A protein surface made of strands and short loops, with charged and hydroxyl-bearing side chains scattered among a few hydrophobic ones, poses a mixed chemical problem. A binder must cover it closely while repaying each buried polar group for the water it loses. Here that surface belonged to glyoxalase domain-containing protein 5, and the binder was a nanobody. Every structure and outcome below was a model's prediction, not an experimental finding.

Target: MLPLCRLLSRRAQVPSHLSRCLSDSRPPFRIQRLDHLVLTVRNLDKTIKFYTKVLGMEATTFKGGRKALSFGIQKINLHETGKEFEPKASLPTPGSADLCLITETPLTTVVQHLKVCGVPIEEGPVSRTGAVGEITSVYLRDPDHNLIEVSNYESNDKKN

Starting nanobody: EVQLVESGGGLVQAGGSLRLSCAASGSISNAAKVGWYRQAPGKQRVVVASIDSGGDLSYSNSVKGRFTISRDNAKNTVYLQMNSLKPEDTAVYYCWLLMVNGKIYWGQGTQVTVSS

Backbone model:
């Protein structure tokens, strides 16, 4: 007798359209990456100027006039508050985002550039836990006071 | 594995035009995104233009209205028509391809030089 007689053995069924006799298996699909986020901002021009001059993102235009900020193979789509495109977040709120951006540029170079731009560093360099390991981070605010973390996976152990 | 080969770069006077081509060794009809990046001397590689799988076009604001991206799926080729060229467009132009499995392929690059 092989272990093939495993029927749906868990059957506490409430509600009935969600069968509790089925195992909690993984979905039949796989998410590969974050393609983009949408930020709702108070002023498109200020936001574009900040992200291009301070963070080196590329401003792009798509779909007949919509604005985005490209970096790597991702983008941040921009909606101006009160003029959001559908479909949208239920509560599109300027300043509600907390983003971590990875760079291979040494953070000393990043810090010097922020000083040249007159952008205050709210915190850092400090050690943090990233998605796949330890990161060193600096924190700043964008024009809507979103928290922006700029981080590098290269550790400070090359200090020696 | 997919190989990408760019062609059509060269030296051109400001106000002139060039057409870049990118030949892929495999089908591009199943790509999630195809496009062009460029790297100017002493700068990081940045997006120029792209086409996603739904056919939607995206352009850097620095080239919108001057450059046109297109593709020919039957020839597995992506094009960049560059009009009204400026010295600021001087860069190495890279074709790139994002496959639906997340794999990214880059070409070797083609030099574009715009003289004043």
């Amino acid at each position: 007798m092989l272990p093939l007689c495993r029927l749906l053995s868990r059957r506490a069924q409430v509600p009935s359209h969600l069968s509790r006799c089925l195992s909690d298996s993984r979905p039949p699909f796989r998410i590969q990456r974050l393609d983009h986020l949408v930020l709702t901002v108070r002023n498109l021009d200020k936001t574009i100027k900040f992200y291009t001059k301070v963070l080196g993102m590329e401003a792009t235009t798509f779909k007949g006039g919509r604005k985005a900020l490209s970096f790597g193979i991702q983008k941040i789509n921009l909606h101006e508050t009160g003029k959001e495109f559908e479909p949208k977040a239920s509560l599109p709120t300027p300043g509600s985002a907390d983003l971590c951006l990875i760079t291979e540029t040494p953070l000393t170079t990043v810090v010097q550039h922020l000083k040249v731009c007159g952008v205050p560093i709210e915190e850092g360099p400090v050690s943090r836990t990233g998605a796949v390991g330890e990161i060193t981070s600096v924190y700043l605010r964008d024009p809507d006071h979103n928290l922006i973390e700029v981080s590098n996976y290269e550790s400070n152990d090359k200090k020696n | 594995e997919v190989q990408l080969v760019e062609s059509g770069g060269g030296l051109v006077q400001a106000g002139g035009s060039l057409r870049l081509s990118c030949a892929a060794s495999g089908s591009i009809s199943n790509a999630a995104k195809v496009g062009w990046y460029r790297q100017a001397p002493g700068k990081q590689r940045v997006v120029v233009a792209s086409i996603d799988s739904g056919g939607d076009l995206s352009y850097s604001n620095s080239v919108k209205g001057r450059f046109t991206i297109s593709r020919d799926n039957a020839k597995n080729t992506v094009y960049l028509q560059m009009n009204s060229l400026k010295p600021e467009d001087t860069a190495v132009y890279y074709c790139w391809l994002l496959m639906v499995n997340g794999k990214i392929y880059w070409g070797q690059g083609t030099q574009v030089t715009v003289s004043s």

Numbering runs sequentially along each chain, without an antibody scheme. At the start, the binder's Tyr59 and Asn61 formed backbone hydrogen bonds with the target's Thr61 and Ala59, while CDR3 lay by the target's Gln32 and Ile73. Each mutant was built on, and compared with, the best design so far, called the template.

## Mutant 1

Following the introduction of lysine in place of Leu98, histidine in place of Asn101 and methionine in place of Ile104, predicted binding was worse. In the template, Ile104 rested against the target's Ile73, while Leu98 and Asn101 grazed its Arg33 and Gln32. The mutant could not be placed reliably, so the cause remained unclear.

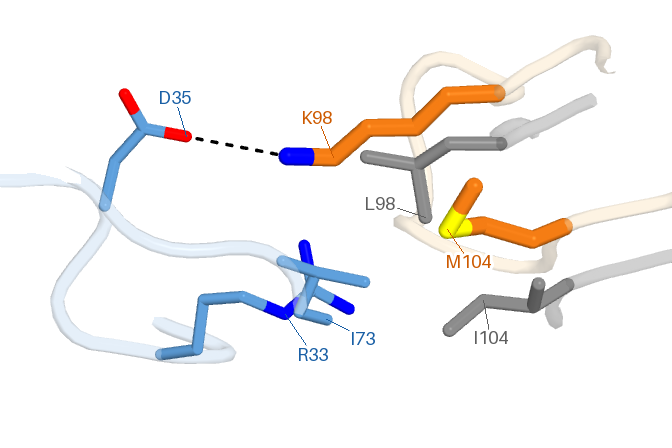
Binder Leu98 to lysine and Ile104 to methionine, with old side chains gray, new ones orange, and target Arg33, Asp35 and Ile73 blue. Only one of the repeated predictions is pictured each time, with dashes for its possible hydrogen bonds; the discussion ignores those that don't recur across predictions.

## Mutant 2

With glutamate in place of Ser58, the binder was expected to bind far more tightly. This CDR2 serine had only brushed the target's Thr60, Thr61 and Phe62. Glutamate packed against Thr60 and Phe62, hydrogen-bonded to Thr60 and formed a salt bridge with the target's Lys75. Its extra reach and negative charge apparently both suited the site. This mutant became the template.

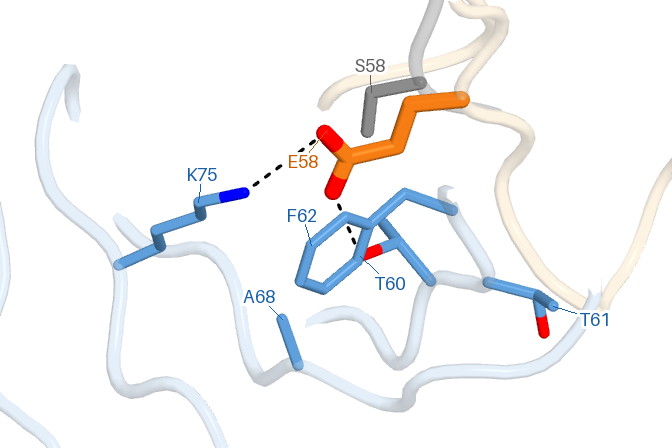
Binder Ser58 to glutamate, with target Thr60, Phe62 and Lys75.

## Mutant 3

Methionine in place of Asp56 seemed to hurt predicted binding. Both CDR2 side chains lay against the target's Lys63, but methionine offered no negative charge to complement it, a plausible reason for the loss.

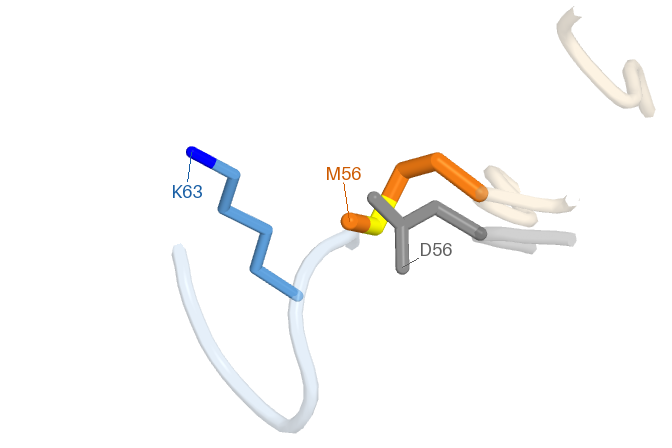
Binder Asp56 to methionine, with target Lys63.

## Mutant 4

There was reason to expect that glutamate in place of Leu57, leucine in place of Glu58 and asparagine in place of Tyr59 together made binding weaker. Position 57 still only skimmed the target, and position 59 kept its backbone hydrogen bond. Leu58 packed against the target's Thr60, Phe62 and Lys75 but lost glutamate's hydrogen bond and salt bridge. That was a likely cost, although the mutations could not be separated.

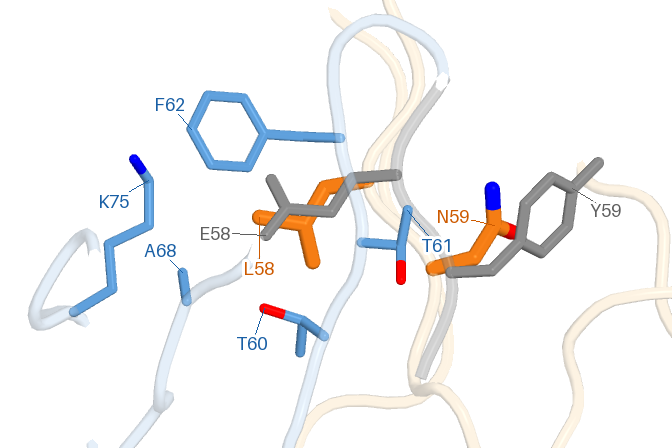
Binder Glu58 to leucine and Tyr59 to asparagine, with target Thr60, Thr61, Phe62 and Lys75.

## Mutant 5

Once phenylalanine was introduced in place of Tyr59, tyrosine in place of Asn101 and valine in place of Ile104, the nanobody became a weaker binder in the model. Phe59 kept the backbone bond, and Tyr101's backbone gained a hydrogen bond to the target's Gln32. However, the shorter Val104 hardly reached the target's Ile73, and the binder's Val47 no longer packed against the target's Ser70. No single mutation could be blamed.

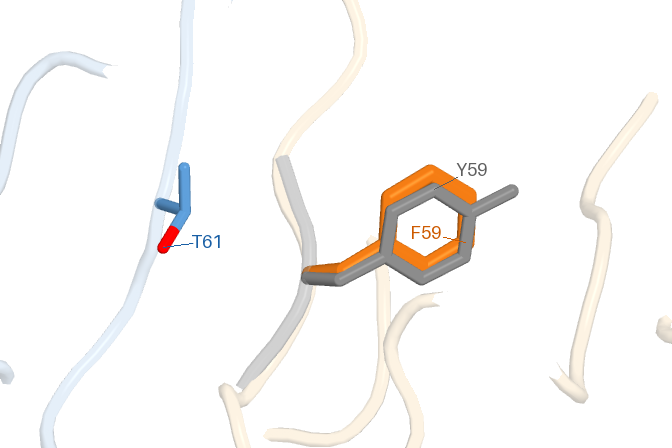
Binder Tyr59 to phenylalanine, with target Thr61.

## Mutant 6

Following the introduction of isoleucine in place of Leu98, the target was predicted to be bound about as well as by the template. Both isomers merely grazed the target's Arg33, so moving the branch point probably changed little. The template kept leucine.

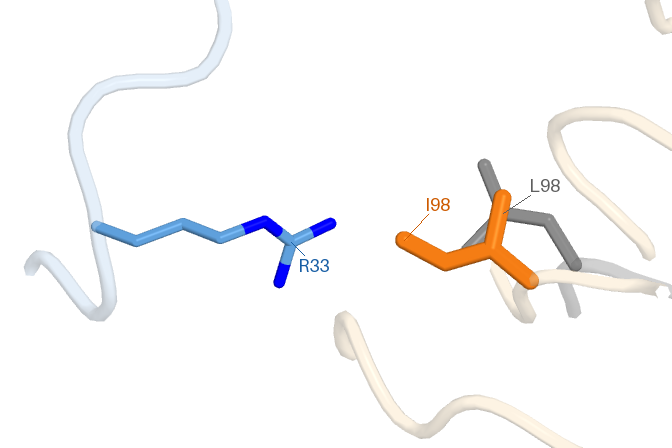
Binder Leu98 to isoleucine, with target Arg33.

## Mutant 7

With threonine in place of Leu57, asparagine in place of Tyr59 and lysine in place of Gly102, the binder was expected to bind far less tightly. No dependable complex emerged. Gly102 had sat near the target's Arg33, where lysine might be repelled, but the CDR2 mutations on and beside the backbone pairing could also have been responsible.

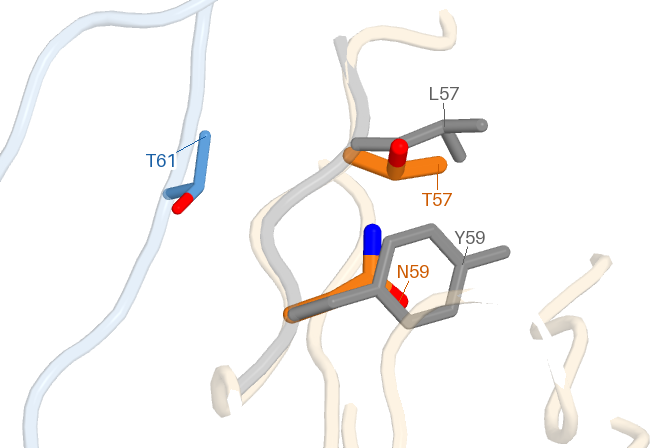
Binder Leu57 to threonine and Tyr59 to asparagine, with target Thr61.

## Mutant 8

Serine in place of Glu58, leucine in place of Met99 and aspartate in place of Asn101 together seemed to hurt predicted binding. Position 99 had no lasting contact either way, and Asp101's backbone gained a hydrogen bond to the target's Gln32. Serine gave up the grip on the target's Thr60, Phe62 and Lys75. Since mutant 2 had isolated that grip's value, this reversion was the likeliest cause.

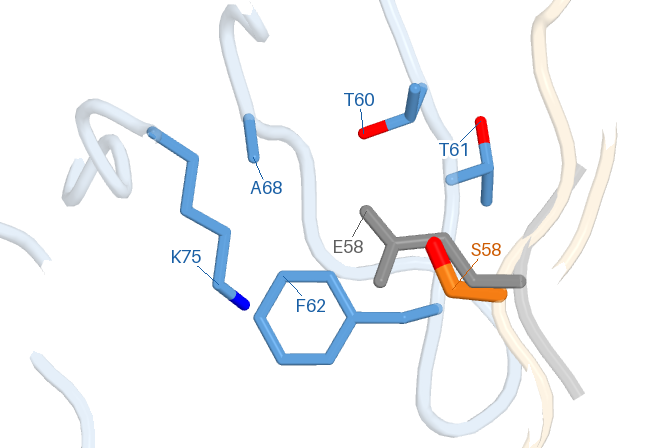
Binder Glu58 to serine, with target Thr60, Phe62 and Lys75.

## Mutant 9

There was reason to expect that histidine in place of Tyr59 made binding weaker. The backbone hydrogen bond to the target's Thr61 survived, as it had with asparagine in mutant 4 and phenylalanine in mutant 5, so the contacts did not explain the result. Tyrosine may have helped to hold the binder's own strand in shape.

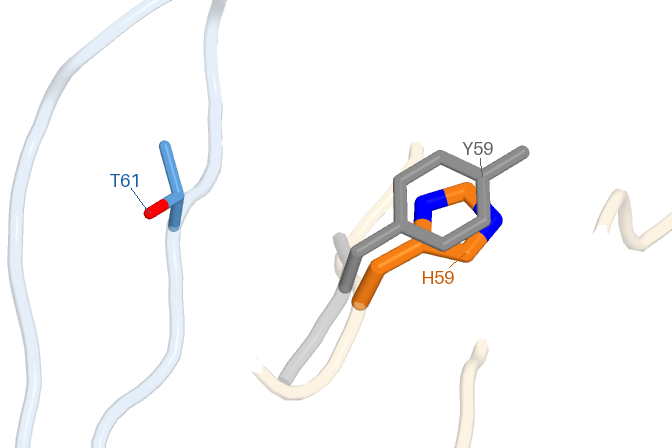
Binder Tyr59 to histidine, with target Thr61.

## Mutant 10

Once tryptophan was introduced in place of Leu57, the nanobody became a tighter binder in the model. Leucine had made only glancing contact with the target's Thr61, Phe62 and Lys63. The broad indole ring settled against Thr61 and Phe62, presumably burying more surface, and the binder's neighbouring Asp56 gained a salt bridge with Lys63. This mutant became the template.

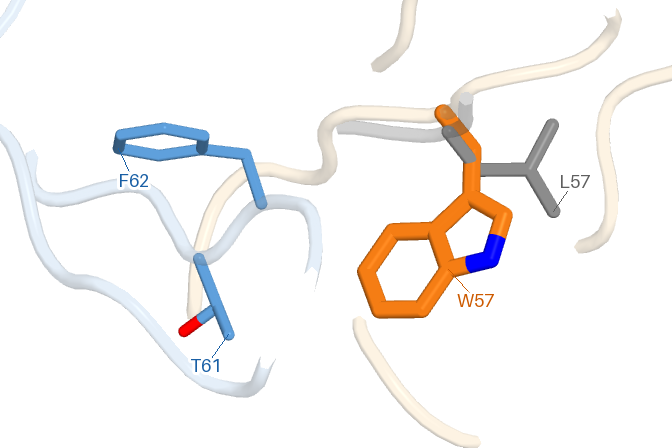
Binder Leu57 to tryptophan, with target Thr61 and Phe62.

## Mutant 11

Following the introduction of arginine in place of Leu98, alanine in place of Met99 and aspartate in place of Gly102, predicted binding was better. These CDR3 positions had scarcely engaged the template's target. Now Arg98 formed a salt bridge with the target's Asp35, and Asp102 with its Arg33, while Ala99 remained out of steady contact. Arg98 also came close to the like charge of Arg33, which Asp102 may have offset. No mutation was tested alone, so the credit belonged to the set, and all were carried into the template.

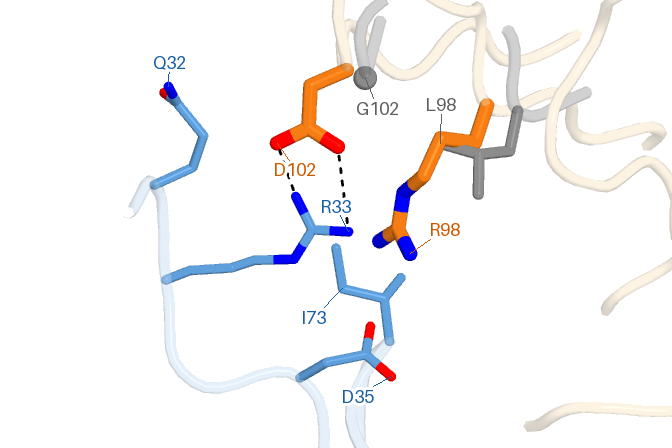
Binder Leu98 to arginine and Gly102 to aspartate, with target Arg33 and Asp35.

## Mutant 12

With valine in place of Ile104, the binder was expected to bind about as tightly. Packing against the target's Ile73 faded, and the binder's Gln44 lost a hydrogen bond to the backbone of the target's Gly56. New packing of the binder's Trp57 and Asp102 against the target's Lys63 and Arg33 may have compensated. This cast doubt on valine as the cause of mutant 5's loss. The template kept isoleucine.

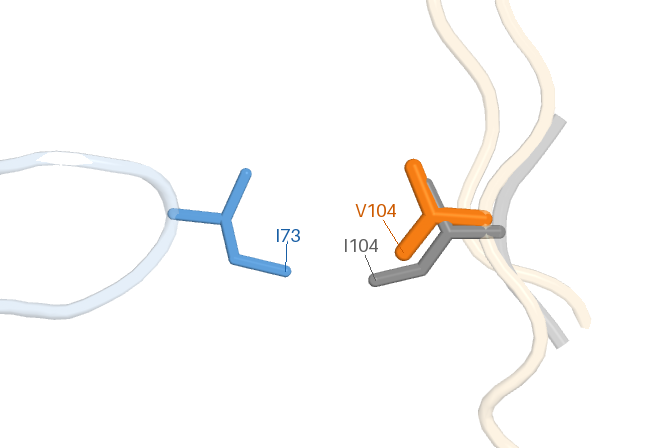
Binder Ile104 to valine, with target Ile73.

## Mutant 13

Serine in place of Asn30 seemed not to matter for predicted binding. Neither residue at this CDR1 position made lasting contact with the target, and the template stayed unchanged.

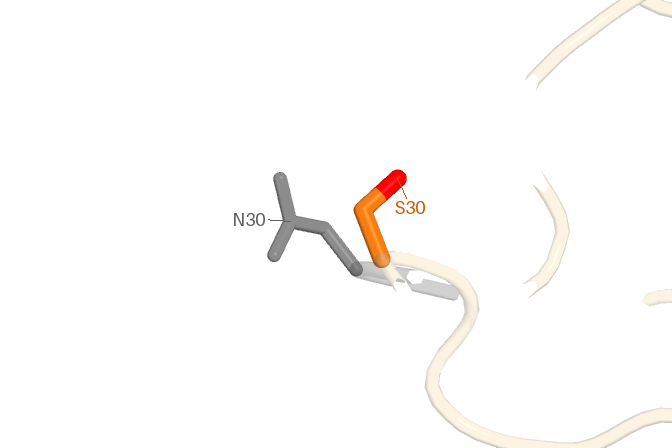
Binder Asn30 to serine, with no target residue close enough to draw.

## Mutant 14

There was reason to expect that lysine in place of Trp57 made binding much weaker. The mutant had no trustworthy binding mode. Lysine removed the ring that lay against the target's Phe62 and would have brought positive charge near its Lys63; either could have contributed. Tryptophan was retained.

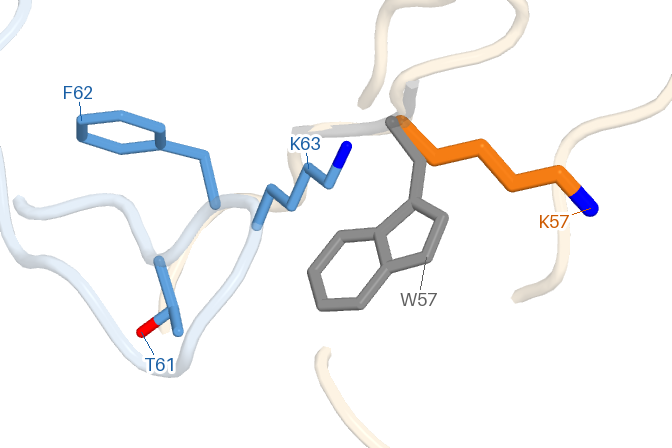
Binder Trp57 to lysine, laid onto the template's pose, with target Thr61, Phe62 and Lys63.

## Mutant 15

Once arginine was introduced in place of Val100, the nanobody became neither a tighter nor a weaker binder in the model. Neither side chain held a contact with the target, which probably explained why even a new charge was tolerated. The template kept valine.

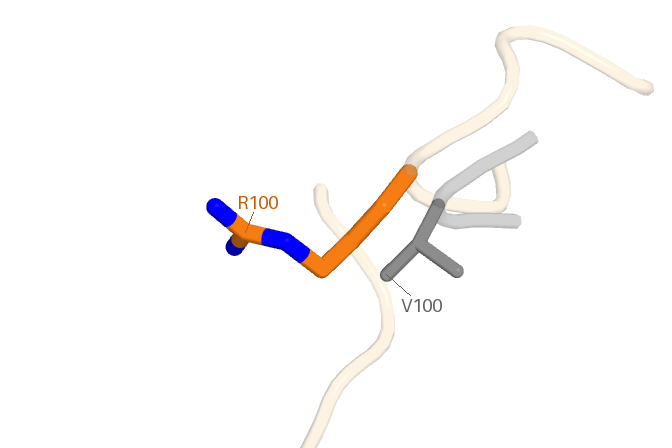
Binder Val100 to arginine, with no target residue close enough to draw.

## What the target wanted

The best design was mutant 11, carrying Trp57, Glu58, Arg98, Ala99 and Asp102. It had a confidently modelled interface and was predicted to bind far better than the start.

Final nanobody: EVQLVESGGGLVQAGGSLRLSCAASGSISNAAKVGWYRQAPGKQRVVVASIDSGGDWEYSNSVKGRFTISRDNAKNTVYLQMNSLKPEDTAVYYCWLRAVNDKIYWGQGTQVTVSS

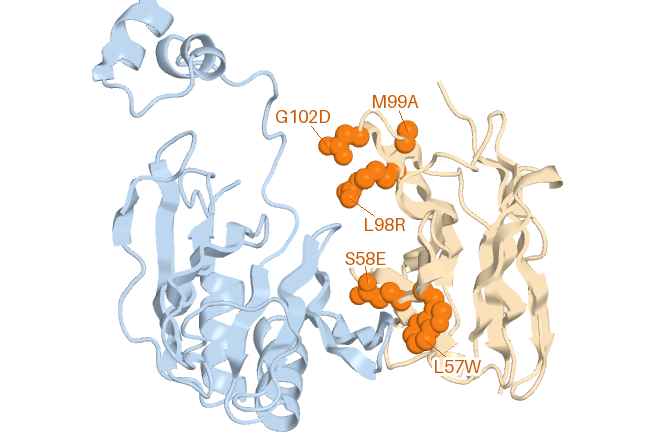
The final complex, with the target pale blue, the binder pale orange and the mutated side chains as orange spheres.

The predictions favored a binder anchored along the target's strand from Glu58 to Lys63. The binder's Tyr59 and Asn61 supplied backbone pairing, supported by framework contacts from Tyr37, Val47 and Ser60 that were never directly tested. In CDR2, they favored a long acidic side chain at 58 for the target's Thr60 and Lys75, a large aromatic at 57 for its Phe62, aspartate at 56 for its Lys63, and tyrosine at 59. In CDR3, they favored arginine at 98 together with aspartate at 102, facing the target's Asp35 and Arg33 and tested only alongside Ala99. Isoleucine or valine served at 104, and positions 30 and 100 tolerated the changes tried. The predictions argued against removing the negative charge at 56 or 58, replacing Tyr59, and, most sharply, putting lysine at 57.